# A nanobody interface with RuvA

The target is the Holliday junction branch migration complex subunit RuvA from Chlamydia trachomatis serovar L2.

Target sequence: MYEYIKGTLTHIDGSYVVIESFGIGYAIMLSERFLVDLRAFMHQEVLIYVHSVIRETEHVLYGFSSRAERECFRLLISFSGIGPKTGLSILNMFPLQELCSIARLENVKAIASVPGIGKKTAEKLMVDLKQKLPTLMPLYLEEPVVPSSTANSSFKEGIGALMNLGFSRLAADRMMTEAVKELSEEASVAELLPIALRKS

Starting nanobody, numbered sequentially rather than by an antibody scheme: QVQLQESGGGLVQPGGSLRLSCAASGFQFSDFKYYWVRQAPEKGLEWVSTIEAPARTIYYKDSVKGRFTVSRDNAKNTLYLQMNSLKPEDAAQYYCATGSTGERYTIYRGQGTQVTVSS

The predicted pose of the binder on its target:
């Protein structure tokens, strides 16, 4: 059983990353949001908390930025009708703090909006989330292994960086807008800036 | 303090070659990615190339691909731009730049070196 994998981020795909540790490349399935956060750390050393799913014909690693997020995932997949893929989809749509708010406010509609979750399943999940999710948060909250950036903060910071380099405000706005369209508003300045520069 | 100094510019004929250098000081050179950008008189600042730190992945503007080559010498803290088959549209002030993270993302740029291409 692996608690975490620490190594060099060597590859990012649409659904997984590869962490090379001691000559072994571990394929780790991640949420789309965590994949985006990791792009800024390509070819750098990272630590990813893992959950192993062992089946007769496969061994799949799921990766998380914190122990709290992994324990939330384990809670989610413990419910009948929610497997690892659906569990990742929930965490992809809702950061842990937002999921806590959804549970506190009993926003069943938000849970039901997740692909693979119907209204009845969302209602059942909500009961357990409301009871169990708060008990995880105070005991297991840690700094994520990579900082999560907000789209507005990265956009403004990127415009500032481009203007400091010598671009006009108008050019910087256009370049960052095009970069965000190519990547996302949640991408880091380190990811956005190289793309934005290519739009100059 | 982060400092970048470009050199190696000059006058060449179309089809000629130049090698630009960017000497860096005041930081761990090998930890950063670097950019070459340029500015022609009637145009705004324009990206030319990017070299990544750990993977050494290099990206080029399409109009210079195959003609320009970026390299880095970490032992000398120096970035290079080899420019071959120069065209009149390559005439510009060339700058090297790097960005660092901290409380705020900050970009640093040198004073530039002039490349003139004339027949």
């Amino acid at each position: 059983m692996y608690e975490y994998i620490k190594g060099t981020l060597t590859h990012i795909d649409g659904s997984y990353v590869v962490i090379e540790s001691f000559g072994i490349g571990y394929a780790i399935m991640l949420s789309e949001r965590f994949l985006v956060d990791l792009r800024a750390f390509m070819h750098q050393e990272v630590l990813i908390y893992v959950h192993s799913v062992i089946r007769e014909t496969e061994h799949v690693l799921y990766g998380f930025s914190s122990r709290a997020e992994r324990e939330c995932f384990r809670l989610l997949i413990s419910f009948s009708g929610i497997g690892p893929k659906t569990g990742l989809s929930i965490l992809n749509m809702f950061p842990l703090q937002e999921l806590c708010s959804i549970a506190r406010l009993e926003n069943v509609k938000a849970i039901a909006s997740v692909p693979g979750i119907g209204k009845k399943t969302a209602e059942k999940l909500m009961v357990d989330l409301k009871q169990k999710l708060p008990t995880l948060m105070p005991l297991y909250l840690e700094e994520p292994v990579v900082p999560s950036s907000t789209a507005n903060s990265s956009f403004k910071e990127g415009i500032g960086a481009l203007m400091n380099l010598g671009f006009s405000r108008l050019a910087a706005d256009r370049m960052m807008t095009e970069a965000v369209k190519e990547l996302s508003e949640e991408a880091s300045v380190a990811e956005l800036l190289p793309i934005a520069l290519r739009k100059s | 303090q982060v400092q970048l100094q470009e050199s190696g510019g000059g006058l060449v004929q179309p089809g000629g070659s130049l090698r630009l250098s960017c000497a860096a000081s005041g930081f761990q050179f090998s930890d950063f990615k670097y950019y070459w950008v340029r500015q022609a008189p009637e145009k705004g600042l324009e990206w030319v190339s990017t070299i990544e730190a750990p993977a050494r992945t290099i990206y080029y503007k399409d109009s210079v691909k195959g003609r320009f080559t970026v390299s880095r010498d970490n032992a000398k803290n120096t970035l290079y731009l080899q420019m071959n088959s120069l065209k009149p549209e390559d005439a510009a002030q060339y700058y090297c730049a790097t960005g660092s993270t901290g409380e705020r993302y900050t970009i640093y740029r040198g004073q530039g070196t002039q490349v003139t291409v004339s027949s």

The interfaces described here are computer models, and every effect on binding is predicted from them rather than measured.

## The CDR loops and the target helices

The first variant changes glycine 99 to tryptophan and glycine 102 to tyrosine, both in the binder's CDR3. The predicted effect is negative. Two flexible positions acquire bulky rings, but neither this variant nor the start docks reliably, so no contact explains the loss.

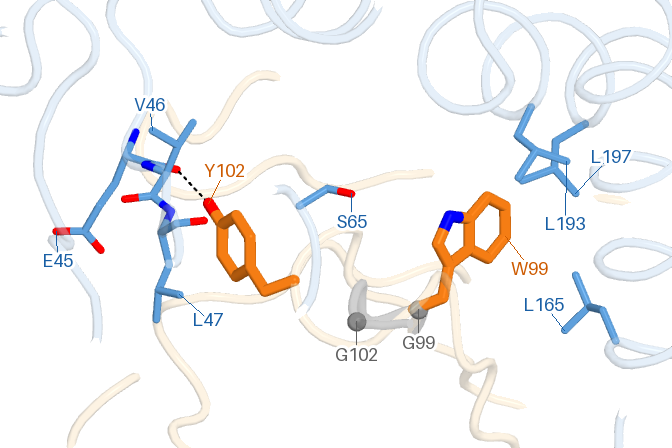
Glycine 99 to tryptophan and glycine 102 to tyrosine, with old side chains in gray overlaid on the new pose, new ones in orange, and target residues including Leu165, Leu193 and Leu197 in blue. In every panel, a dashed line is a polar contact in that particular model; the text counts only contacts that most of the models share.

Changing proline 54 to aspartate in CDR2 and isoleucine 107 to serine in CDR3 is predicted to weaken binding. Both positions become more polar, but the placement is again too uncertain to interpret.

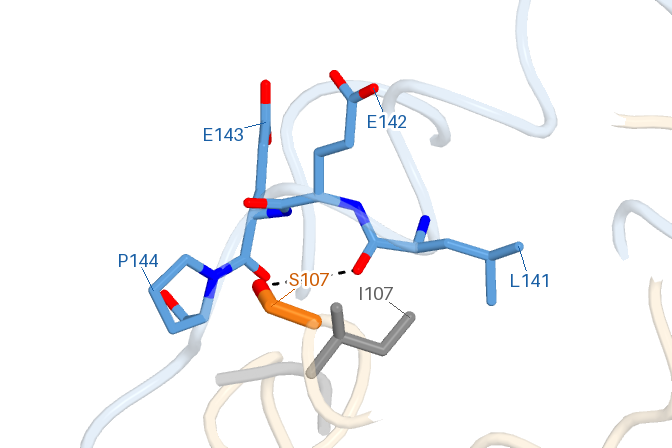
Isoleucine 107 to serine, with target residues Leu141 through Pro144.

With lysine 33 to glutamate in CDR1 and proline 54 to serine, predicted binding is essentially unchanged. Binder Glu33 grazes target Pro194, and Ser54 finds no consistent partner. The start remains the running best.

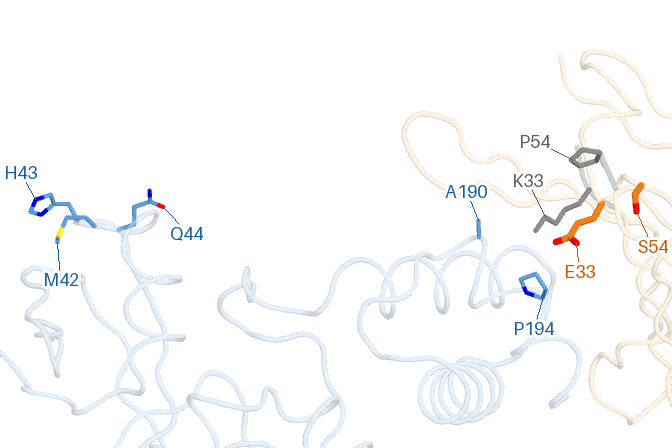
Lysine 33 to glutamate and proline 54 to serine, with target Met42, His43, Gln44, Ala190 and Pro194.

Back in CDR3, glutamate 103 to arginine with isoleucine 107 to alanine gives a slight predicted gain and becomes the running best. The binder now has a defined position, with Ala107 against target Ala161 and Leu165. A methyl group plausibly suits this nonpolar helix surface. Arg103 makes no lasting contact, though its charge reversal could still contribute.

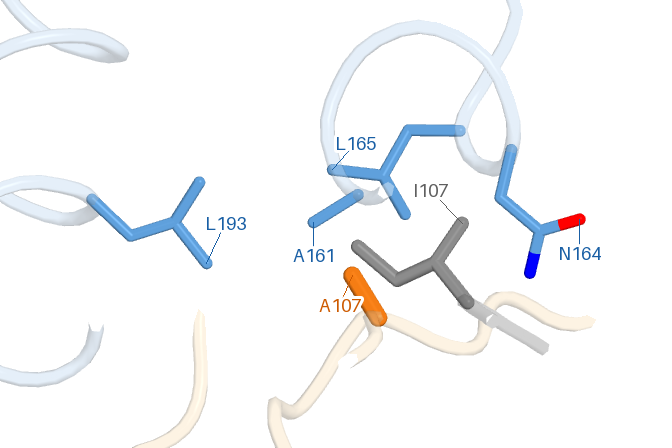
Isoleucine 107 to alanine, with target Ala161, Asn164, Leu165 and Leu193.

## CDR3 beside target Glu143 and Glu157

The next variant combines lysine 33 to glutamate, tyrosine 105 to glycine and alanine 107 to isoleucine, for a predicted loss. In the running best, Lys33 hydrogen-bonds to the backbone of target Ala190, and Tyr105 lies across target Glu157, Ala161, Val189, Ala190 and Leu193. The variant removes both the donor and the ring while restoring bulk at 107, and it no longer docks convincingly.

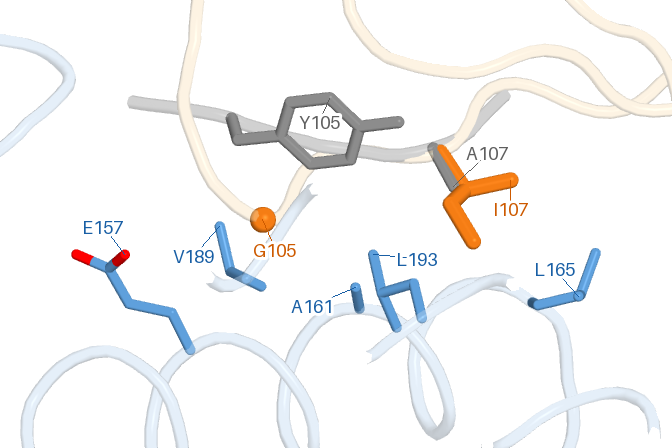
Tyrosine 105 to glycine and alanine 107 to isoleucine, with target Glu157, Ala161, Leu165, Val189 and Leu193.

Lysine 33 to glutamate, arginine 104 to proline and tyrosine 105 to glycine together have a negative predicted effect. Ala107 stays this time, but the salt bridge from binder Arg104 to target Glu143 goes, along with the Lys33 and Tyr105 side chains. Proline may also distort the loop, and the pose is unresolved.

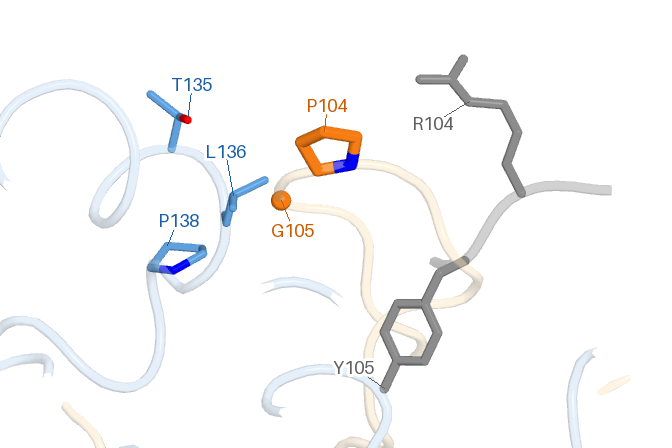
Arginine 104 to proline and tyrosine 105 to glycine, with target Thr135, Leu136 and Pro138.

Pairing tyrosine 59 to glutamine in CDR2 with arginine 104 to tyrosine is predicted to weaken binding. Tyr59 only brushes target Arg198, whereas binder Arg104 contacts two target acids, Glu143 and Glu157. Losing that positive charge is a reasonable suspect, though there is no dependable new pose to check.

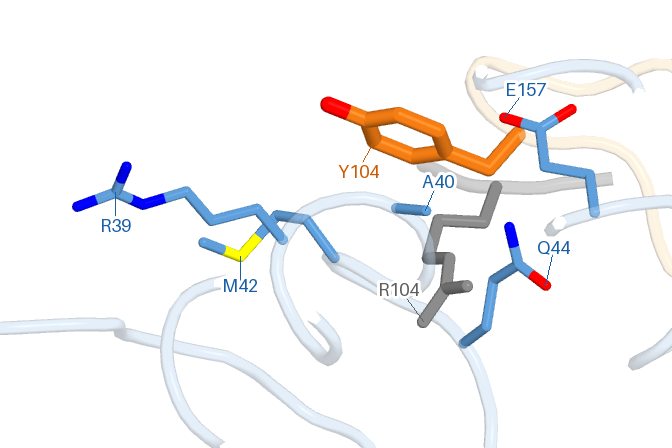
Arginine 104 to tyrosine, with target Arg39, Ala40, Met42, Gln44 and Glu157.

Arginine 104 to lysine with threonine 106 to leucine brings a large predicted loss. The charge survives, and Thr106 has only a marginal contact with target Asn164 to give up, yet the docking becomes uncertain. Lysine may not reproduce arginine's hydrogen-bond geometry, or leucine may fit poorly, but the contacts do not explain so large an effect.

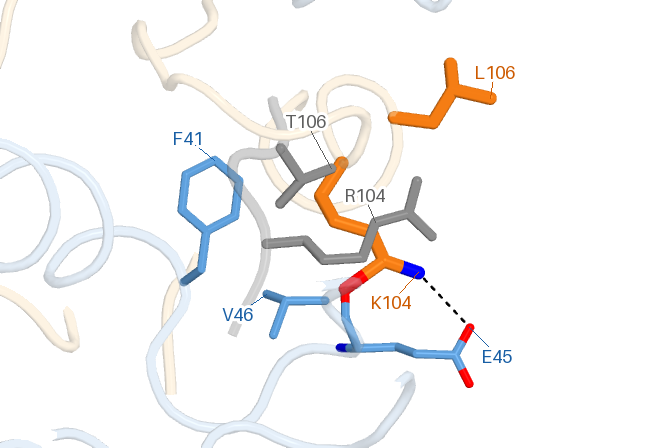
Arginine 104 to lysine and threonine 106 to leucine, with target Phe41, Glu45 and Val46.

## CDR3 and the surface around target Ala161 and Leu193

Glycine 99 to tryptophan, threonine 101 to leucine and glycine 102 to tyrosine are together predicted to strengthen binding, and all three are carried forward. None of the old residues engages the target consistently. Now Trp99 nestles among target Ala161, Leu162, Leu165, Leu193 and Leu197 and hydrogen-bonds to the Ala161 backbone. An indole suits such a site, offering a broad nonpolar face and an NH donor.

Leu101 and Tyr102 have no stable partners in this model. As the binder shifts, Ala107 reaches target Asn164, while the salt bridge to target Glu143 is lost, as are the contacts of Tyr35 with target Pro194 and Tyr105 with target Ala190. The same two aromatic mutations give a predicted loss in the first variant, so their value appears to depend on the residues at 101, 103 or 107.

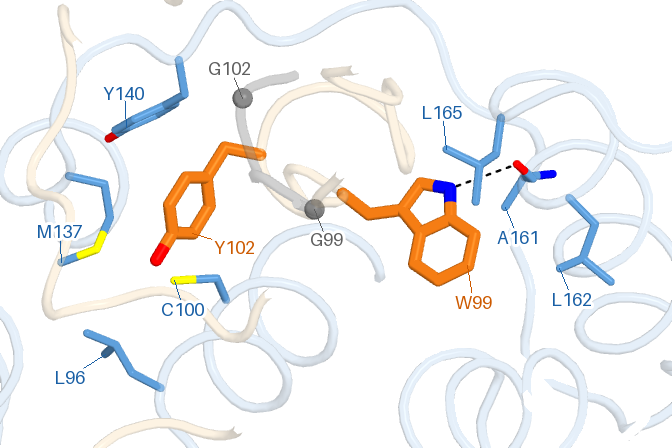
Glycine 99 to tryptophan and glycine 102 to tyrosine, with target residues including Leu96, Met137, Ala161, Leu162 and Leu165.

For threonine 57 to lysine in CDR2 with tyrosine 105 to serine, the predicted effect is positive, making this the running best. Position 57 has no regular contact before or after. Ser105 gives up tyrosine's broad nonpolar contact but hydrogen-bonds to target Glu157 through both backbone and side chain, a good match for a carboxylate.

The pose adjusts, bringing binder Phe32, Tyr35 and Val37 against target Gln97, Pro194 and Leu197, respectively. Binder residues 101 to 103 now engage the target too. The smaller serine may permit this seating, although its effect is not separated from that of Lys57.

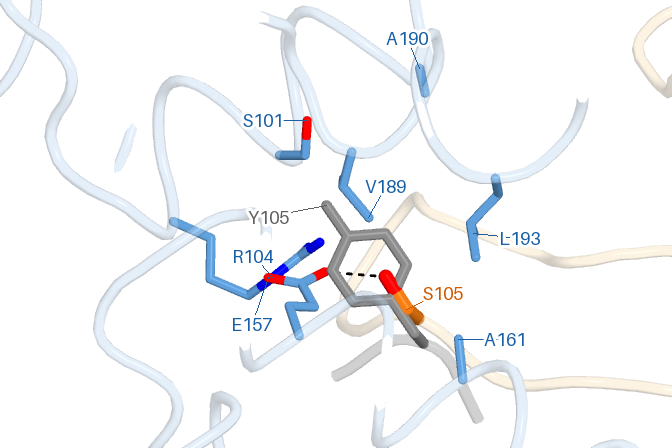
Tyrosine 105 to serine, with target residues including Glu157, Ala161, Val189 and Leu193.

A large predicted loss follows from tryptophan 99 to phenylalanine, serine 100 to proline and tyrosine 102 to phenylalanine. Phe99 keeps much of the hydrophobic contact but loses target Leu162 and the Ala161 hydrogen bond. Pro100 cannot make serine's hydrogen bond to target Glu143. Where Tyr102 rests against target Leu96, Gln97, Met137 and Leu141, Phe102 merely skims target Val146. The binder also moves, losing the Phe32, Tyr35 and Val37 contacts and placing its Asp31 near the like-charged target Glu45.

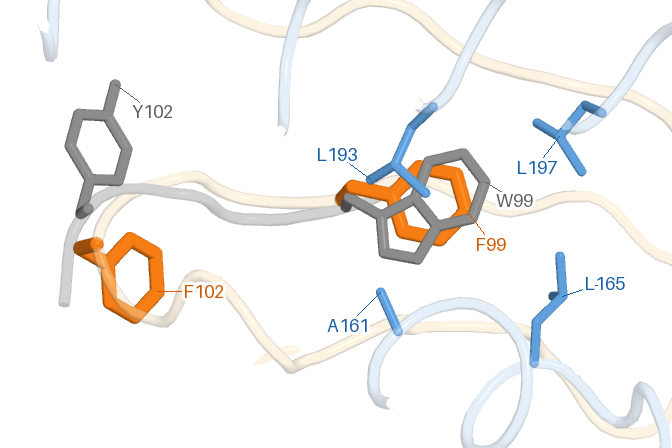
Tryptophan 99 to phenylalanine and tyrosine 102 to phenylalanine, with target Ala161, Leu165, Leu193 and Leu197.

Tryptophan 99 to leucine with arginine 103 to asparagine is predicted to weaken binding greatly. Leu99 reaches only target Leu165 and Leu193, and its side chain cannot hydrogen-bond. In the running best, Arg103 bonds through its backbone to target Arg104, bonds to the target Glu143 backbone and lies against target Val145. Asn103 instead finds the backbone of target Glu45, in a different binding orientation.

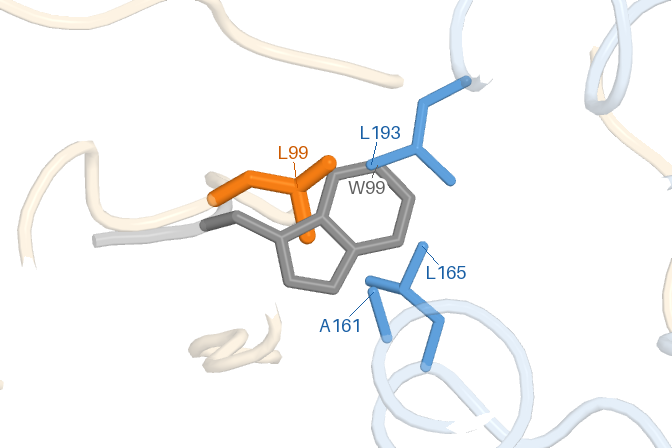
Tryptophan 99 to leucine, with target Ala161, Leu165 and Leu193.

When tryptophan 99 to leucine comes with leucine 101 to arginine, the predicted effect is again strongly negative. Leu99 retains only target Ala161 and Leu165. Leu101 in the running best touches target Gln97 and Ala190, and its backbone bonds to target Gln97 and Arg104. In the reoriented variant, Arg101 forms a salt bridge with target Asp37 but sits near the positive target Arg33. Every replacement of Trp99 covers less of the leucine patch, which suggests that the indole matters, though none is tested alone.

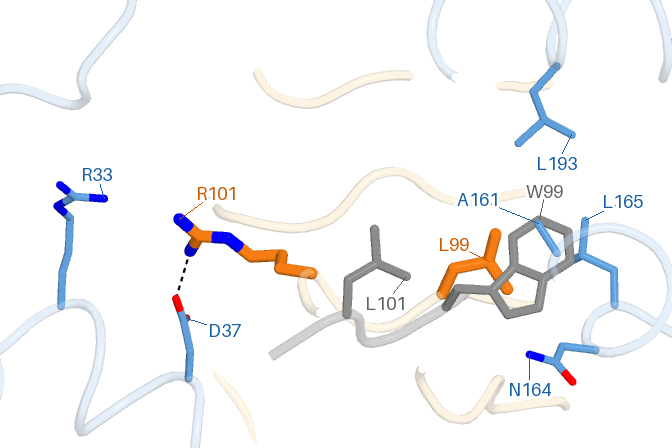
Tryptophan 99 to leucine and leucine 101 to arginine, with target residues including Arg33, Asp37, Ala161 and Leu165.

Serine 105 to glycine with threonine 106 to valine gives a predicted loss. Gly105 stays loosely near target Glu157 without serine's hydrogen bonds, and Val106, like threonine, hardly reaches target Asn164. Binder Tyr102 and Arg103 move toward target Phe41, and the Phe32, Tyr35 and Val37 contacts disappear. Small size at 105 therefore seems insufficient, and the hydroxyl may help hold the loop in place.

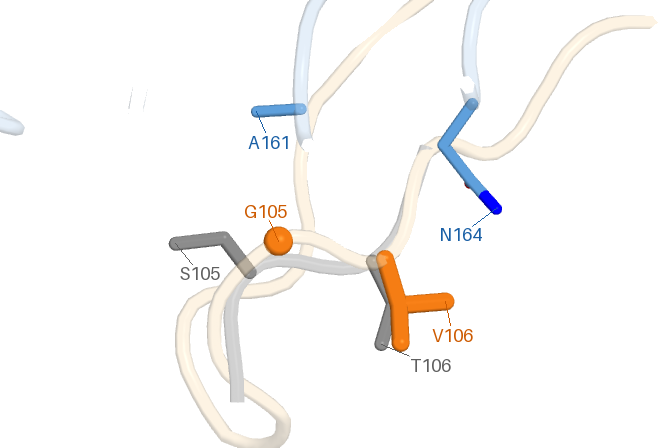
Serine 105 to glycine and threonine 106 to valine, with target Ala161 and Asn164.

## The loops facing target Gln97 and Asp37

Changing aspartate 31 to tyrosine in CDR1 and tyrosine 102 to phenylalanine is predicted to weaken binding sharply. The Asp31 backbone bond to target Gln97 gives way to Tyr31 contacts with target Arg39 and Ala40. Phe102 leaves the target's Leu96 and Met137 patch for one around Phe34, Leu38 and Phe41. Both rings find partners, but these apparently do not compensate for the original seating, including the lost Phe32, Tyr35 and Val37 contacts.

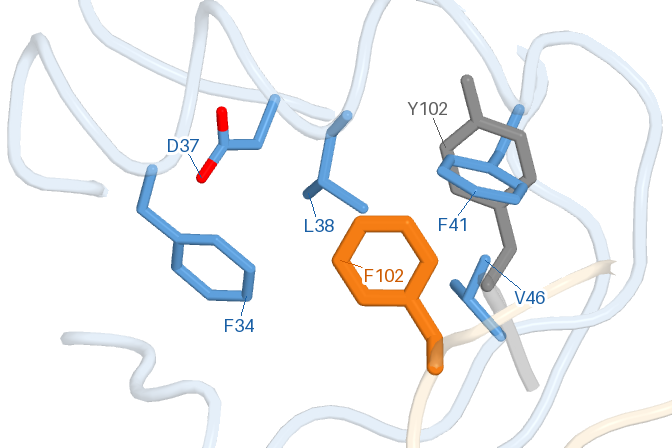
Tyrosine 102 to phenylalanine, with target Phe34, Asp37, Leu38, Phe41 and Val46.

Arginine 56 to tyrosine in CDR2 with leucine 101 to tyrosine produces a large predicted loss. Arg56 forms a salt bridge with target Asp37, and the neutral Tyr56 finds no replacement. Tyr101 meets target Ala190 and Leu193 but loses the backbone bonds to target Gln97 and Arg104. Either the missing charge or the larger ring could drive the accompanying shift, which again breaks the Phe32, Tyr35 and Val37 contacts.

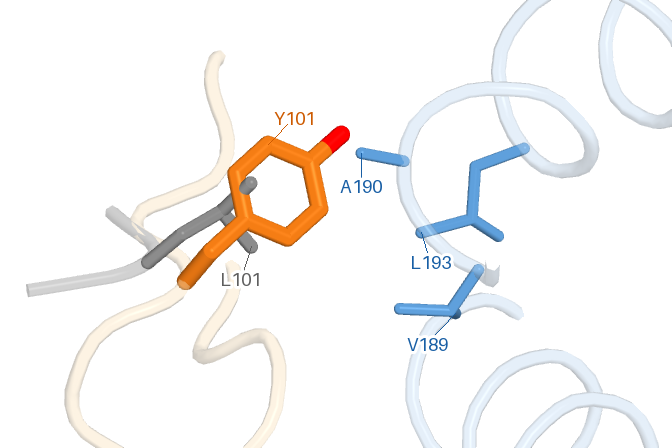
Leucine 101 to tyrosine, with target Val189, Ala190 and Leu193.

## The interface as a whole

The best design overall carries threonine 57 to lysine, glycine 99 to tryptophan, threonine 101 to leucine, glycine 102 to tyrosine, glutamate 103 to arginine, tyrosine 105 to serine and isoleucine 107 to alanine. Its predicted gain over the start is large, although confidence in the modelled interface is only moderate.

Final sequence: QVQLQESGGGLVQPGGSLRLSCAASGFQFSDFKYYWVRQAPEKGLEWVSTIEAPARKIYYKDSVKGRFTVSRDNAKNTLYLQMNSLKPEDAAQYYCATWSLYRRSTAYRGQGTQVTVSS

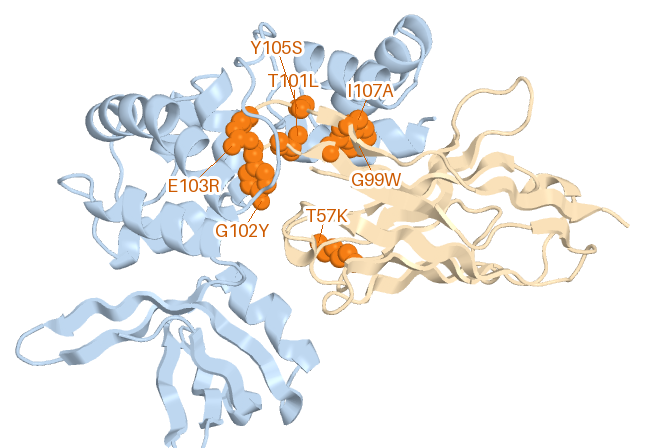
The final complex, with RuvA in pale blue, the nanobody in pale orange and side chains that differ from the start as orange spheres.

The predictions favor a binder whose CDR3 covers the target's hydrophobic helix surface around Leu165, Leu193 and Leu197, with a large, hydrogen-bonding tryptophan at 99 and a small alanine at 107. They also favor an aliphatic Leu101 beside target Gln97, an aromatic Tyr102 against target Leu96 and Met137, and small hydroxyl side chains at 100 and 105 for target Glu143 and Glu157. Arginine is preferred at binder positions 56, 103 and 104, with Arg56 pairing with target Asp37. Binder Tyr35, Val37 and Trp47 extend the nonpolar contact around target Leu197.

Because the mutations come in groups, these preferences are inferences about a combination of residues. Within that combination, the predictions argue against shrinking Trp99, placing arginine or tyrosine at 101, removing the hydroxyls at 100, 102 and 105, or accepting new contacts that pull the binder away from target Gln97, Pro194 and Leu197.